Nanobody design notes: DUF4404 family protein from Chloroflexota

The surface covered here is formed by two helical segments of the target and a nearby loop. One helix presents mostly acidic side chains with a leucine among them. The other offers a mixed patch of glutamine, arginine and phenylalanine, and the loop adds another exposed phenylalanine. The target is a DUF4404 family protein from Chloroflexota, and the binder is a nanobody. All structures and binding outcomes on this page are computed predictions, not experimental measurements.

Target sequence: MADYKTLLQQLEGDLSKLAAASLDEDSRELVEGMREDIQDVLSSEAVPGFFSQRLSFFAMEFEADHPQLTALANQVINALSNMGI

Starting nanobody sequence: QVQLVESGGGPVEAGGSLRLSCAASGRAAGLLSMAWFRQAPGKEREFLSVLNRLDGSISIADSVKGRFTMSRDPAKITVYLQMNGLKPEDTAVYYCAAAQNFDEDRASSPSFYDDWGQGTQVTVSS

Structure prediction before any mutation:
């Protein structure tokens, strides 16, 4: 059973690699925004009420081009759901 | 840094139609709520419709249901308000608004929205 913090650290790492790649402006904005959200959660150890919603939107937007990334985002969503978030 | 620009307003005779557009630019890719409001002289801003960009659902205020419809451009961050059967009481400034998140309970409240367009005037003559 993966800890959600471990999954978030893995997702942030993958997003960091993606941010170094060639992305269109909208995709770069979504990646950078999600990285900021993840970093805030990890540093504060508090999950904002809208975080799962934003993860869901992120996963939807990247499903076609980055299915491994969206799979990890969905694992985070599932972990948060199991915690009642 | 989100800019919302409404267009498509103007004078129209009663019974006529107009289509309003709202184009989002800047850091708009993550916006989950896009909404239409209007404000008649001396009145509070009135909620008309909202798009939830996560699931694509659209809600329309009962006061204009059947006459107004909202839609989106599949290729751009742009929403539309089609207004049919216009009446003099529809005369108002029409505003586009946006928020980072969607909240069904707060979506009809102007205070929920962080970004607003300049508005476009609609004037319906009798």
């Amino acid at each position: 059973m993966a800890d959600y913090k471990t999954l978030l650290q893995q997702l942030e790492g993958d997003l960091s690699k993606l941010a170094a790649a060639s992305l269109d402006e909208d995709s770069r904005e979504l990646v950078e925004g999600m990285r900021e959200d993840i970093q805030d959660v990890l540093s504060s150890e508090a999950v904002p009420g809208f975080f799962s919603q934003r993860l869901s939107f992120f996963a939807m937007e990247f499903e076609a081009d980055h299915p491994q990334l969206t799979a990890l985002a969905n694992q985070v969503i599932n972990a948060l759901s199991n915690m009642g978030i | 840094q989100v800019q919302l620009v409404e267009s498509g307003g103007g004078p129209v005779e009663a019974g006529g139609s107009l289509r309003l557009s709202c184009a989002a630019s800047g850091r708009a890719a993550g916006l989950l709520s896009m909404a239409w409001f209007r404000q008649a002289p001396g009145k509070e801003r009135e909620f008309l419709s909202v798009l939830n960009r996560l699931d694509g659902s659209i809600s329309i205020a009962d006061s204009v249901k059947g006459r107004f419809t909202m839609s989106r451009d599949p290729a751009k961050i742009t929403v539309y308000l089609q207004m049919n059967g216009l009446k003099p009481e529809d005369t108002a400034v029409y505003y586009c608004a946006a928020a980072q998140n969607f909240d069904e309970d707060r979506a009809s409240s102007p205070s929920f929205y962080d970004d607003w367009g300049q508005g476009t005037q609609v004037t319906v003559s009798s």

Residues are numbered sequentially along each chain, not by an antibody scheme. In the starting model, the nanobody's first binding loop (CDR1) lies on the acidic helix: Arg27, Ala28 and Ala29 meet target Asp26, Glu29 and Leu30, while Leu32 contacts target Gln53 and Phe57. From CDR2, Arg53 and Leu54 rest against Phe57. CDR3 runs along target Phe50, Gln53 and Arg54. Each design mutates the template, meaning the best design so far.

1. The mutations are Ala29Pro in CDR1 and Gln100Arg in CDR3. Ala29 rests on target Asp26 and Leu30, and its backbone hydrogen-bonds to Glu29. Gln100 hydrogen-bonds to target Arg54 through both backbone and side chain. Together the changes are expected to help, and both enter the template. Pro29 loses the backbone bond but packs on Asp26, Glu29 and Leu30. Arg100 forms a salt bridge with target Asp37, despite the like charge of nearby Arg54, and binder Arg27 now pairs with Glu29 and Glu36. The added charge pairing probably contributes, but the two mutations are not separated.

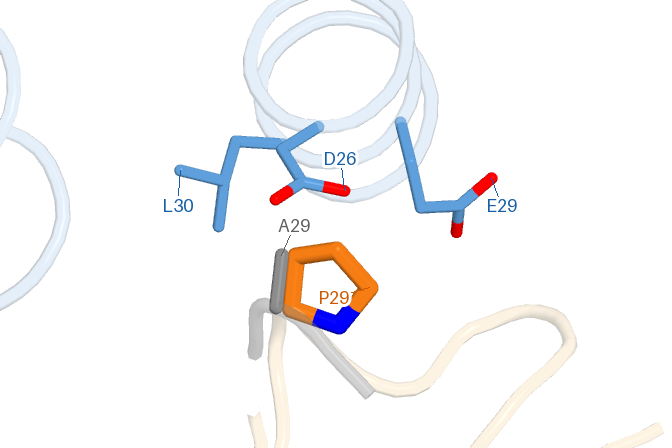
Ala29Pro beside target residues Asp26, Glu29 and Leu30, with the old side chain in gray, the new one in orange and the target in blue. The close-ups each come from a single predicted structure, whose polar contacts are dashed; the text counts only contacts that most of the models share.

2. Leu32Met changes a CDR1 residue that sits against target Gln53 and Phe57. Both side chains are nonpolar, but methionine is longer and more flexible. The calculation disfavors the swap, and Leu32 stays. Met32 keeps both neighbors and adds Arg54, while binder Leu54 gains target Met60. The contacts therefore do not explain the result, though methionine's flexibility may carry a cost.

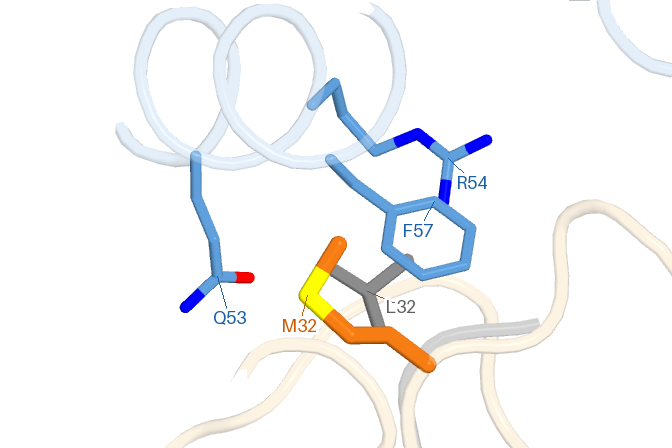
Leu32Met near target residues Gln53, Arg54 and Phe57.

3. Arg100Trp replaces the CDR3 arginine that pairs with target Asp37 and packs along Arg54, to which its backbone also hydrogen-bonds. By the score this design is far inferior, so Arg100 remains. Trp100 keeps only the backbone bond to Arg54. Elsewhere, binder Asn101 loses a hydrogen bond to Arg54, and Arg27 no longer packs on Glu29. The likely reason is that tryptophan, being uncharged, cannot replace the salt bridge to Asp37.

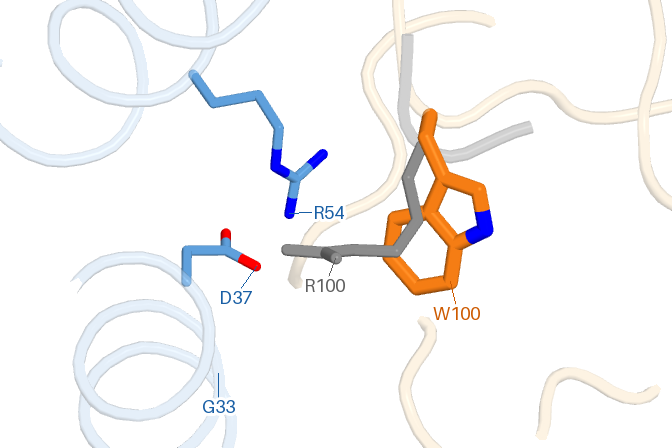
Arg100Trp with target residues Gly33, Asp37 and Arg54.

4. Asn101Arg alters the next CDR3 position, where asparagine packs on target Phe50 and hydrogen-bonds to Arg54. The new side chain is longer and positively charged. The mutation is favored by the calculation and joins the template. Arg101 still packs on Phe50 but gives up the bond to Arg54, and binder Leu54 trades target Ser56 for Gln53. These modest shifts do not clearly account for the gain.

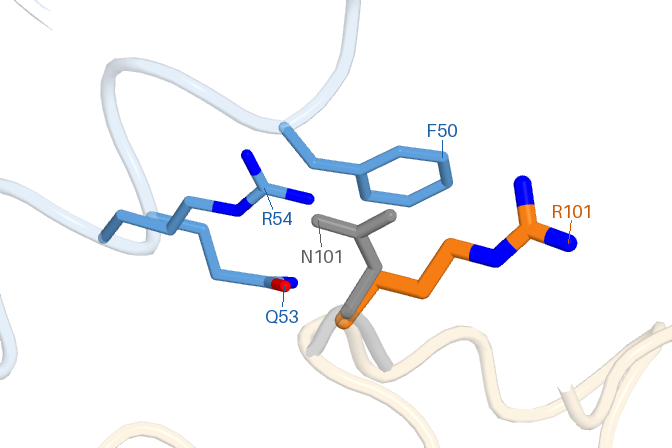
Asn101Arg with target residues Phe50, Gln53 and Arg54.

5. Arg27Trp comes together with Arg101Lys. Arg27 forms salt bridges with target Glu29 and Glu36 and packs on Glu29; Arg101 covers Phe50. The first mutation removes a charge, and the second keeps it on a different side chain. The pair is expected to hurt badly, and the template is unchanged. The model no longer places the complex reliably, so no new contacts can be read. Losing the charge at 27 is a plausible cause, though the pair cannot be untangled.

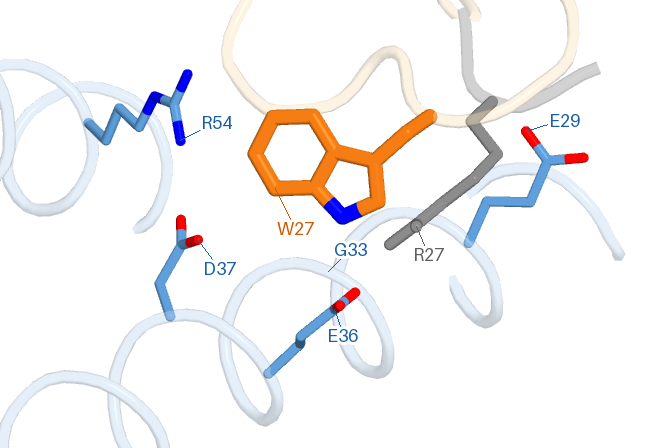
Arg27Trp near target residues Glu29, Gly33, Glu36, Asp37 and Arg54.

6. Arg27His and Pro29Trp both fall in CDR1. Arg27 pairs with the same two glutamates, and Pro29 packs on target Asp26, Glu29 and Leu30. By the score the combination is much inferior, and neither mutation is kept. Again the predicted placement is too uncertain to interpret. Histidine usually carries less positive charge than arginine, and tryptophan is far bulkier than proline; either or both could be responsible.

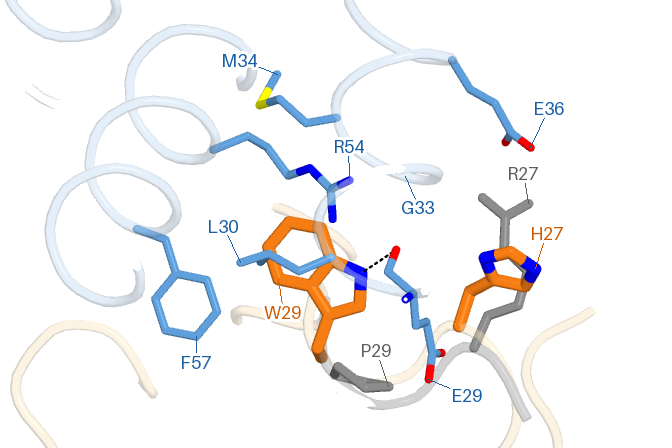
Arg27His and Pro29Trp around target residues Glu29, Leu30, Gly33, Met34, Glu36, Arg54 and Phe57.

7. Asp103Pro is a single change in CDR3, at a residue that packs on target Phe50. Proline removes the negative charge and stiffens the backbone. The calculation strongly disfavors it, and Asp103 stays. No dependable interface emerges for the variant. A loop made too rigid would fit this result, but the contacts cannot show it.

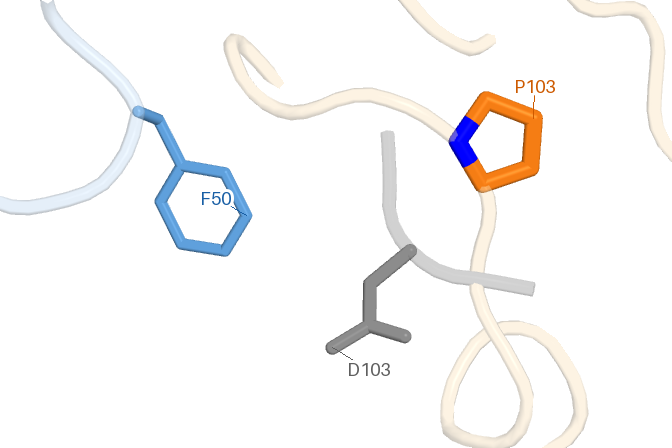
Asp103Pro laid onto the earlier design's pose, with target residue Phe50.

8. Arg27Glu reverses the charge at the CDR1 position paired with target Glu29 and Glu36, and nothing else changes. A large loss is predicted, and the arginine is retained. The model cannot settle on an interface. The inference is simple: a negative side chain should repel the two glutamates that arginine attracts.

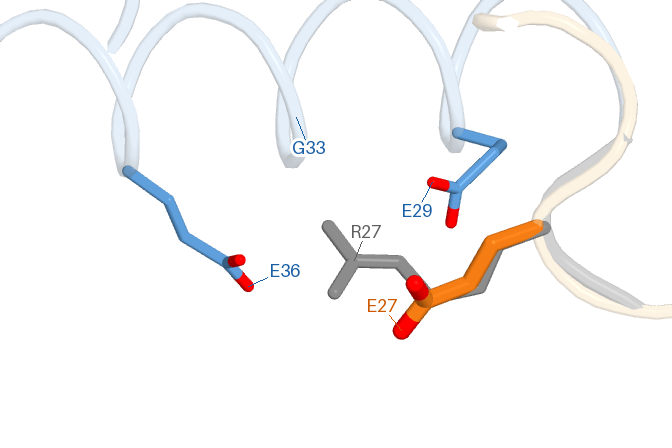
Arg27Glu laid onto the earlier design's pose, with target residues Glu29, Gly33 and Glu36.

9. Arg27Phe, Leu31Met and Arg106Thr are made together. Arg27 holds its salt bridges to Glu29 and Glu36, Leu31 only grazes target Phe57, and Arg106 in CDR3 is just within reach of Phe50. This trio is far inferior by the score and is not carried forward. Phe27 packs on target Glu29 and Gly33, while Met31 and Thr106 make no lasting contact. Phenylalanine cannot form the salt bridges lost at 27, which may matter most, but the other changes cloud the reading.

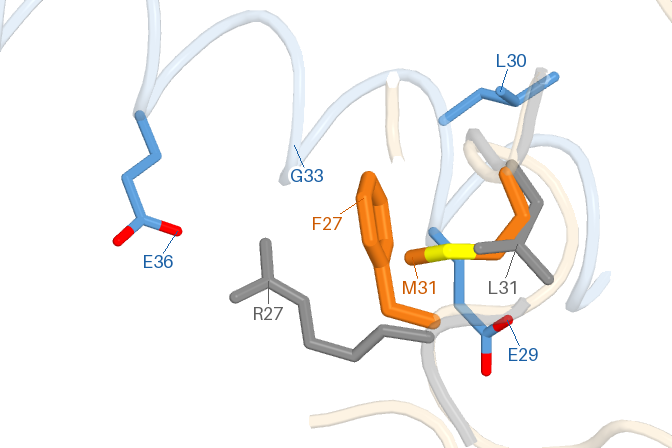
Arg27Phe and Leu31Met near target residues Glu29, Leu30, Gly33 and Glu36.

10. Pro29Ala, Arg100Glu and Arg101Asn change one CDR1 and two CDR3 positions. Pro29 covers target Asp26, Glu29 and Leu30; Arg100 pairs with Asp37; Arg101 packs on Phe50. Alanine and asparagine restore the starting residues, whereas glutamate is new. The set is expected to hurt severely, and the template stands. Its interface is not modelled with confidence. Glu100 would bring negative charge toward Asp37, a likely problem, although no mutation is isolated.

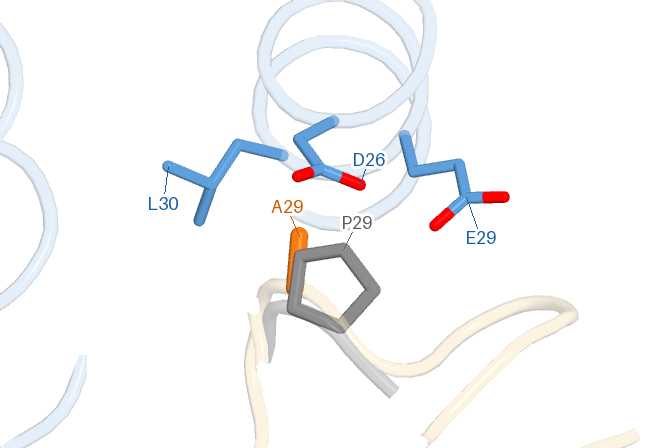
Pro29Ala with target residues Asp26, Glu29 and Leu30.

11. Gly30Leu, Leu31Ile and Phe102Tyr combine two CDR1 changes with one in CDR3. Gly30 lightly touches target Leu30, Leu31 brushes Phe57, and Phe102 hydrogen-bonds to Gln53 through its backbone. The calculation favors this set, and all three mutations enter the template. Binder Leu30 now packs on target Leu30 and Gly33, while Ile31 and Tyr102 keep the contacts of their predecessors. The new nonpolar contact at 30 may help, but the three shares are unknown.

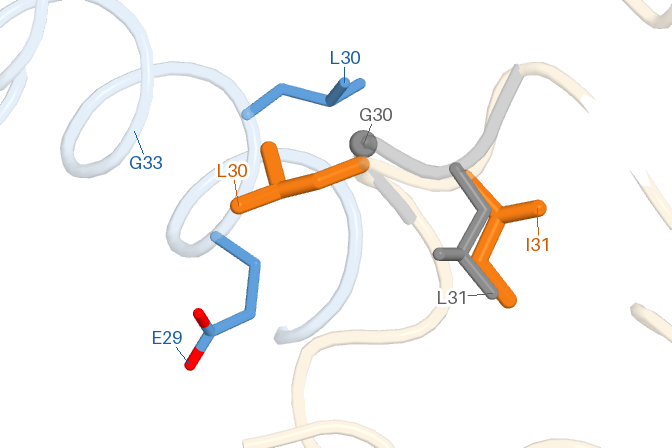
Gly30Leu and Leu31Ile beside target residues Glu29, Leu30 and Gly33.

12. Pro29Arg is paired with Arg106Glu. Pro29 rests on target Asp26, Glu29 and Leu30, and Arg106 has a marginal contact with Phe50. One mutation adds positive charge near the acidic helix; the other reverses a charge in CDR3. The pair scores as far inferior and is dropped. Arg29 does form salt bridges with target Asp26 and Glu61, but Glu106 finds no stable contact, and binder Leu54 exchanges Gln53 for Ser56. The contacts do not explain so large a loss.

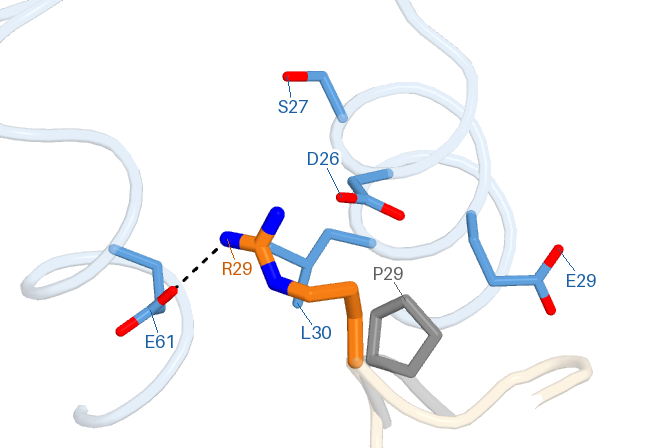
Pro29Arg with target residues Asp26, Ser27, Glu29, Leu30 and Glu61.

13. Tyr102Arg acts alone in CDR3, where the tyrosine's backbone hydrogen-bonds to target Gln53. An aromatic side chain gives way to a flexible, charged one. The calculation strongly disfavors it, so Tyr102 remains. The variant has no trustworthy placement. Since the one listed contact comes from the backbone, the reason is unclear; lost aromatic character is one possibility.

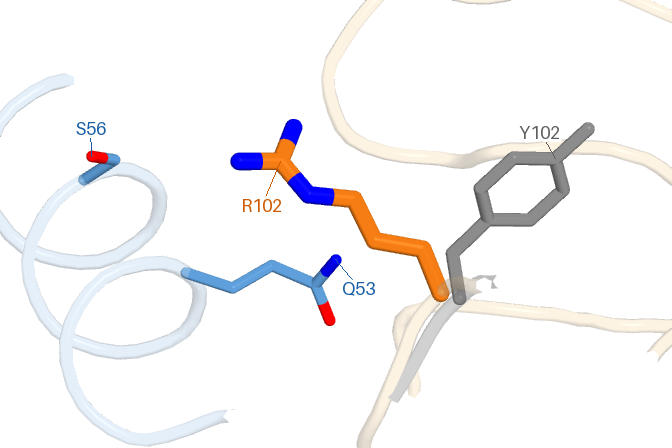
Tyr102Arg laid onto the earlier design's pose, with target residues Gln53 and Ser56.

14. Arg27Glu returns, now with Tyr102Thr and Arg106Lys. Arg27 pairs with target Glu29 and Glu36, Tyr102 provides its backbone bond to Gln53, and Arg106 skims Phe50. The result is expected to be much worse, and the template does not change. The predicted complex is again unsettled. Reversing the charge at 27 is damaging by itself in design 8 and probably is here; the other two mutations cannot be judged.

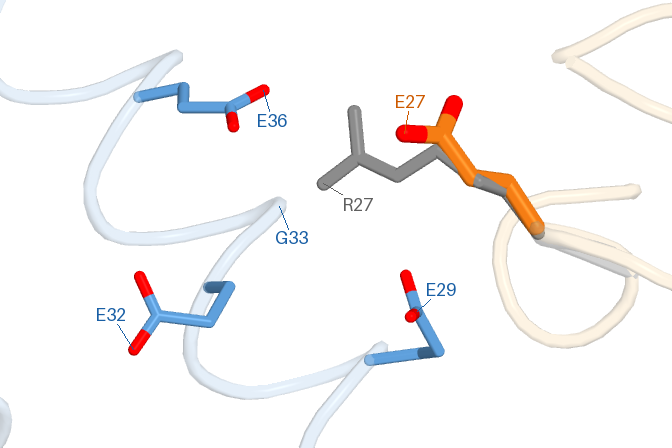
Arg27Glu laid onto the earlier design's pose, with target residues Glu29, Glu32, Gly33 and Glu36.

15. Arg106Met tests this edge position of CDR3 by itself. The arginine makes only slight contact with target Phe50, and methionine exchanges its charge for a nonpolar chain. The score is essentially level with the template, which keeps Arg106. Met106 does pack on Phe50, as a nonpolar side chain might, yet the added contact brings no predicted gain.

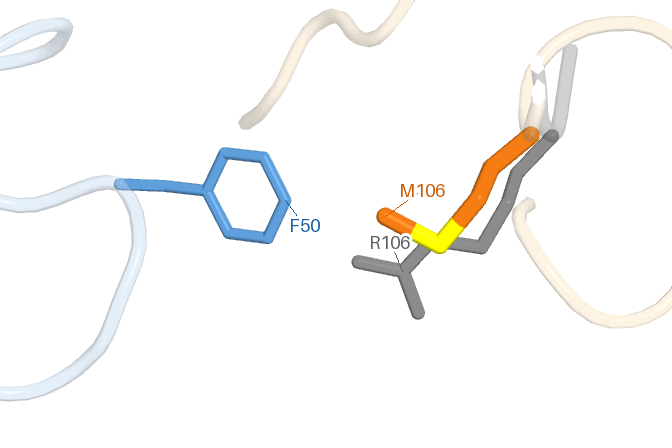
Arg106Met beside target residue Phe50.

16. Arg100Ile, Arg101Glu and Phe112Trp all lie in CDR3. Arg100 pairs with target Asp37 and packs along Arg54, Arg101 packs on Phe50, and Phe112 barely reaches Phe50. The trio is far inferior by the score and is not adopted. Ile100 turns to Phe50, Glu101 stays there, and Trp112 has no steady contact. Binder Leu30 gains Arg54, partly through a backbone hydrogen bond, while Leu54 swaps Gln53 for Ser56. Loss of the charge partner for Asp37 may outweigh the gains.

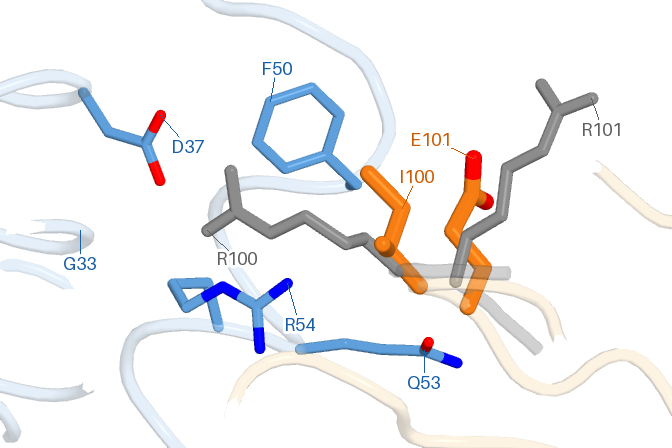
Arg100Ile and Arg101Glu with target residues Gly33, Asp37, Phe50, Gln53 and Arg54.

17. Ile31Val, Leu54Phe and Tyr102Val touch all three loops. Ile31 grazes target Phe57, Leu54 packs on Gln53 and Phe57, and Tyr102 hydrogen-bonds to Gln53 through its backbone. Taken together they are disfavored, and the template is kept. Phe54 contacts Ser56, Phe57 and Met60, Val102 retains the backbone bond, and binder Arg101 loses its packing on Phe50. That last loss may contribute, but no one mutation can be blamed.

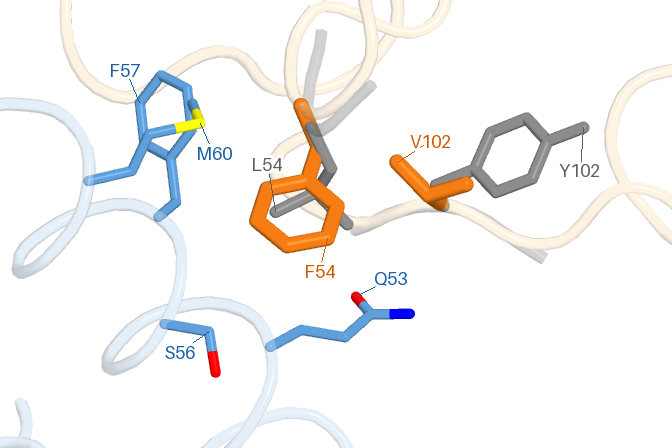
Leu54Phe and Tyr102Val near target residues Gln53, Ser56, Phe57 and Met60.

18. Leu32Phe and Tyr102His change one residue in CDR1 and one in CDR3. Leu32 sits against target Gln53 and Phe57, and Tyr102 supplies the backbone bond to Gln53. The pair is expected to hurt greatly, and neither mutation is kept. No clear interface is predicted. The bulkier ring at 32 may fit poorly, but the histidine could equally be at fault.

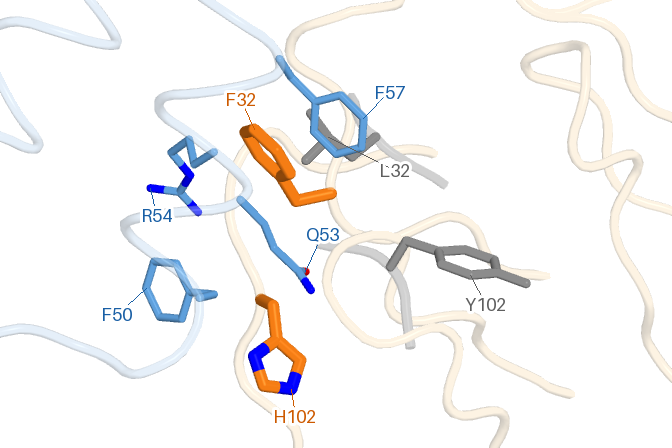
Leu32Phe and Tyr102His with target residues Phe50, Gln53, Arg54 and Phe57.

The best design overall is design 11, which is far superior to the starting nanobody by the score and has a confidently predicted interface. It carries Ala29Pro, Gly30Leu, Leu31Ile, Gln100Arg, Asn101Arg and Phe102Tyr.

Final nanobody sequence: QVQLVESGGGPVEAGGSLRLSCAASGRAPLILSMAWFRQAPGKEREFLSVLNRLDGSISIADSVKGRFTMSRDPAKITVYLQMNGLKPEDTAVYYCAAARRYDEDRASSPSFYDDWGQGTQVTVSS

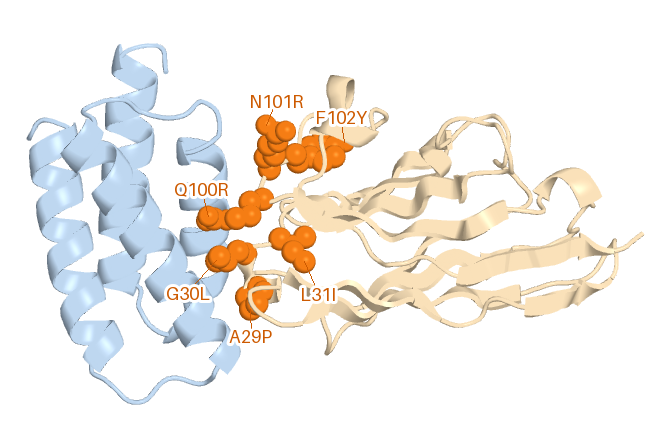
The whole final complex, with the target in pale blue, the binder in pale orange and the side chains that differ from the start as orange spheres.

What this target wants from a binder

The predictions favor positive charge facing the acidic helix, but only at particular positions. Arg27, which pairs with target Glu29 and Glu36, has firm support: glutamate alone is very damaging there, and tryptophan, histidine and phenylalanine appear only in groups that fail badly. Arg100, facing Asp37, is similar: tryptophan alone costs a great deal, and glutamate and isoleucine appear only in poor combinations. Charge is not welcome everywhere, since Arg29 forms salt bridges within a much poorer pair.

Beside that charge, the predictions favor compact, nonpolar side chains. Pro29 and Leu30 suit the surface near target Leu30, although each arrived with other mutations. Leu32 is preferred to methionine against Gln53 and Phe57; phenylalanine there is suspect but not isolated. Leu54 and Arg53 also cover Phe57, but Arg53 is never varied, and Leu54 only within a group.

In CDR3, Arg101 over Phe50 is favored over asparagine, though the reason is unclear. An aromatic residue at 102, phenylalanine or tyrosine, looks the safer choice, as arginine alone is strongly disfavored. Asp103 is best not replaced by proline. Position 106 accepts arginine or methionine about equally. The main things to avoid are negative charge at 27 and loss of the arginine at 100.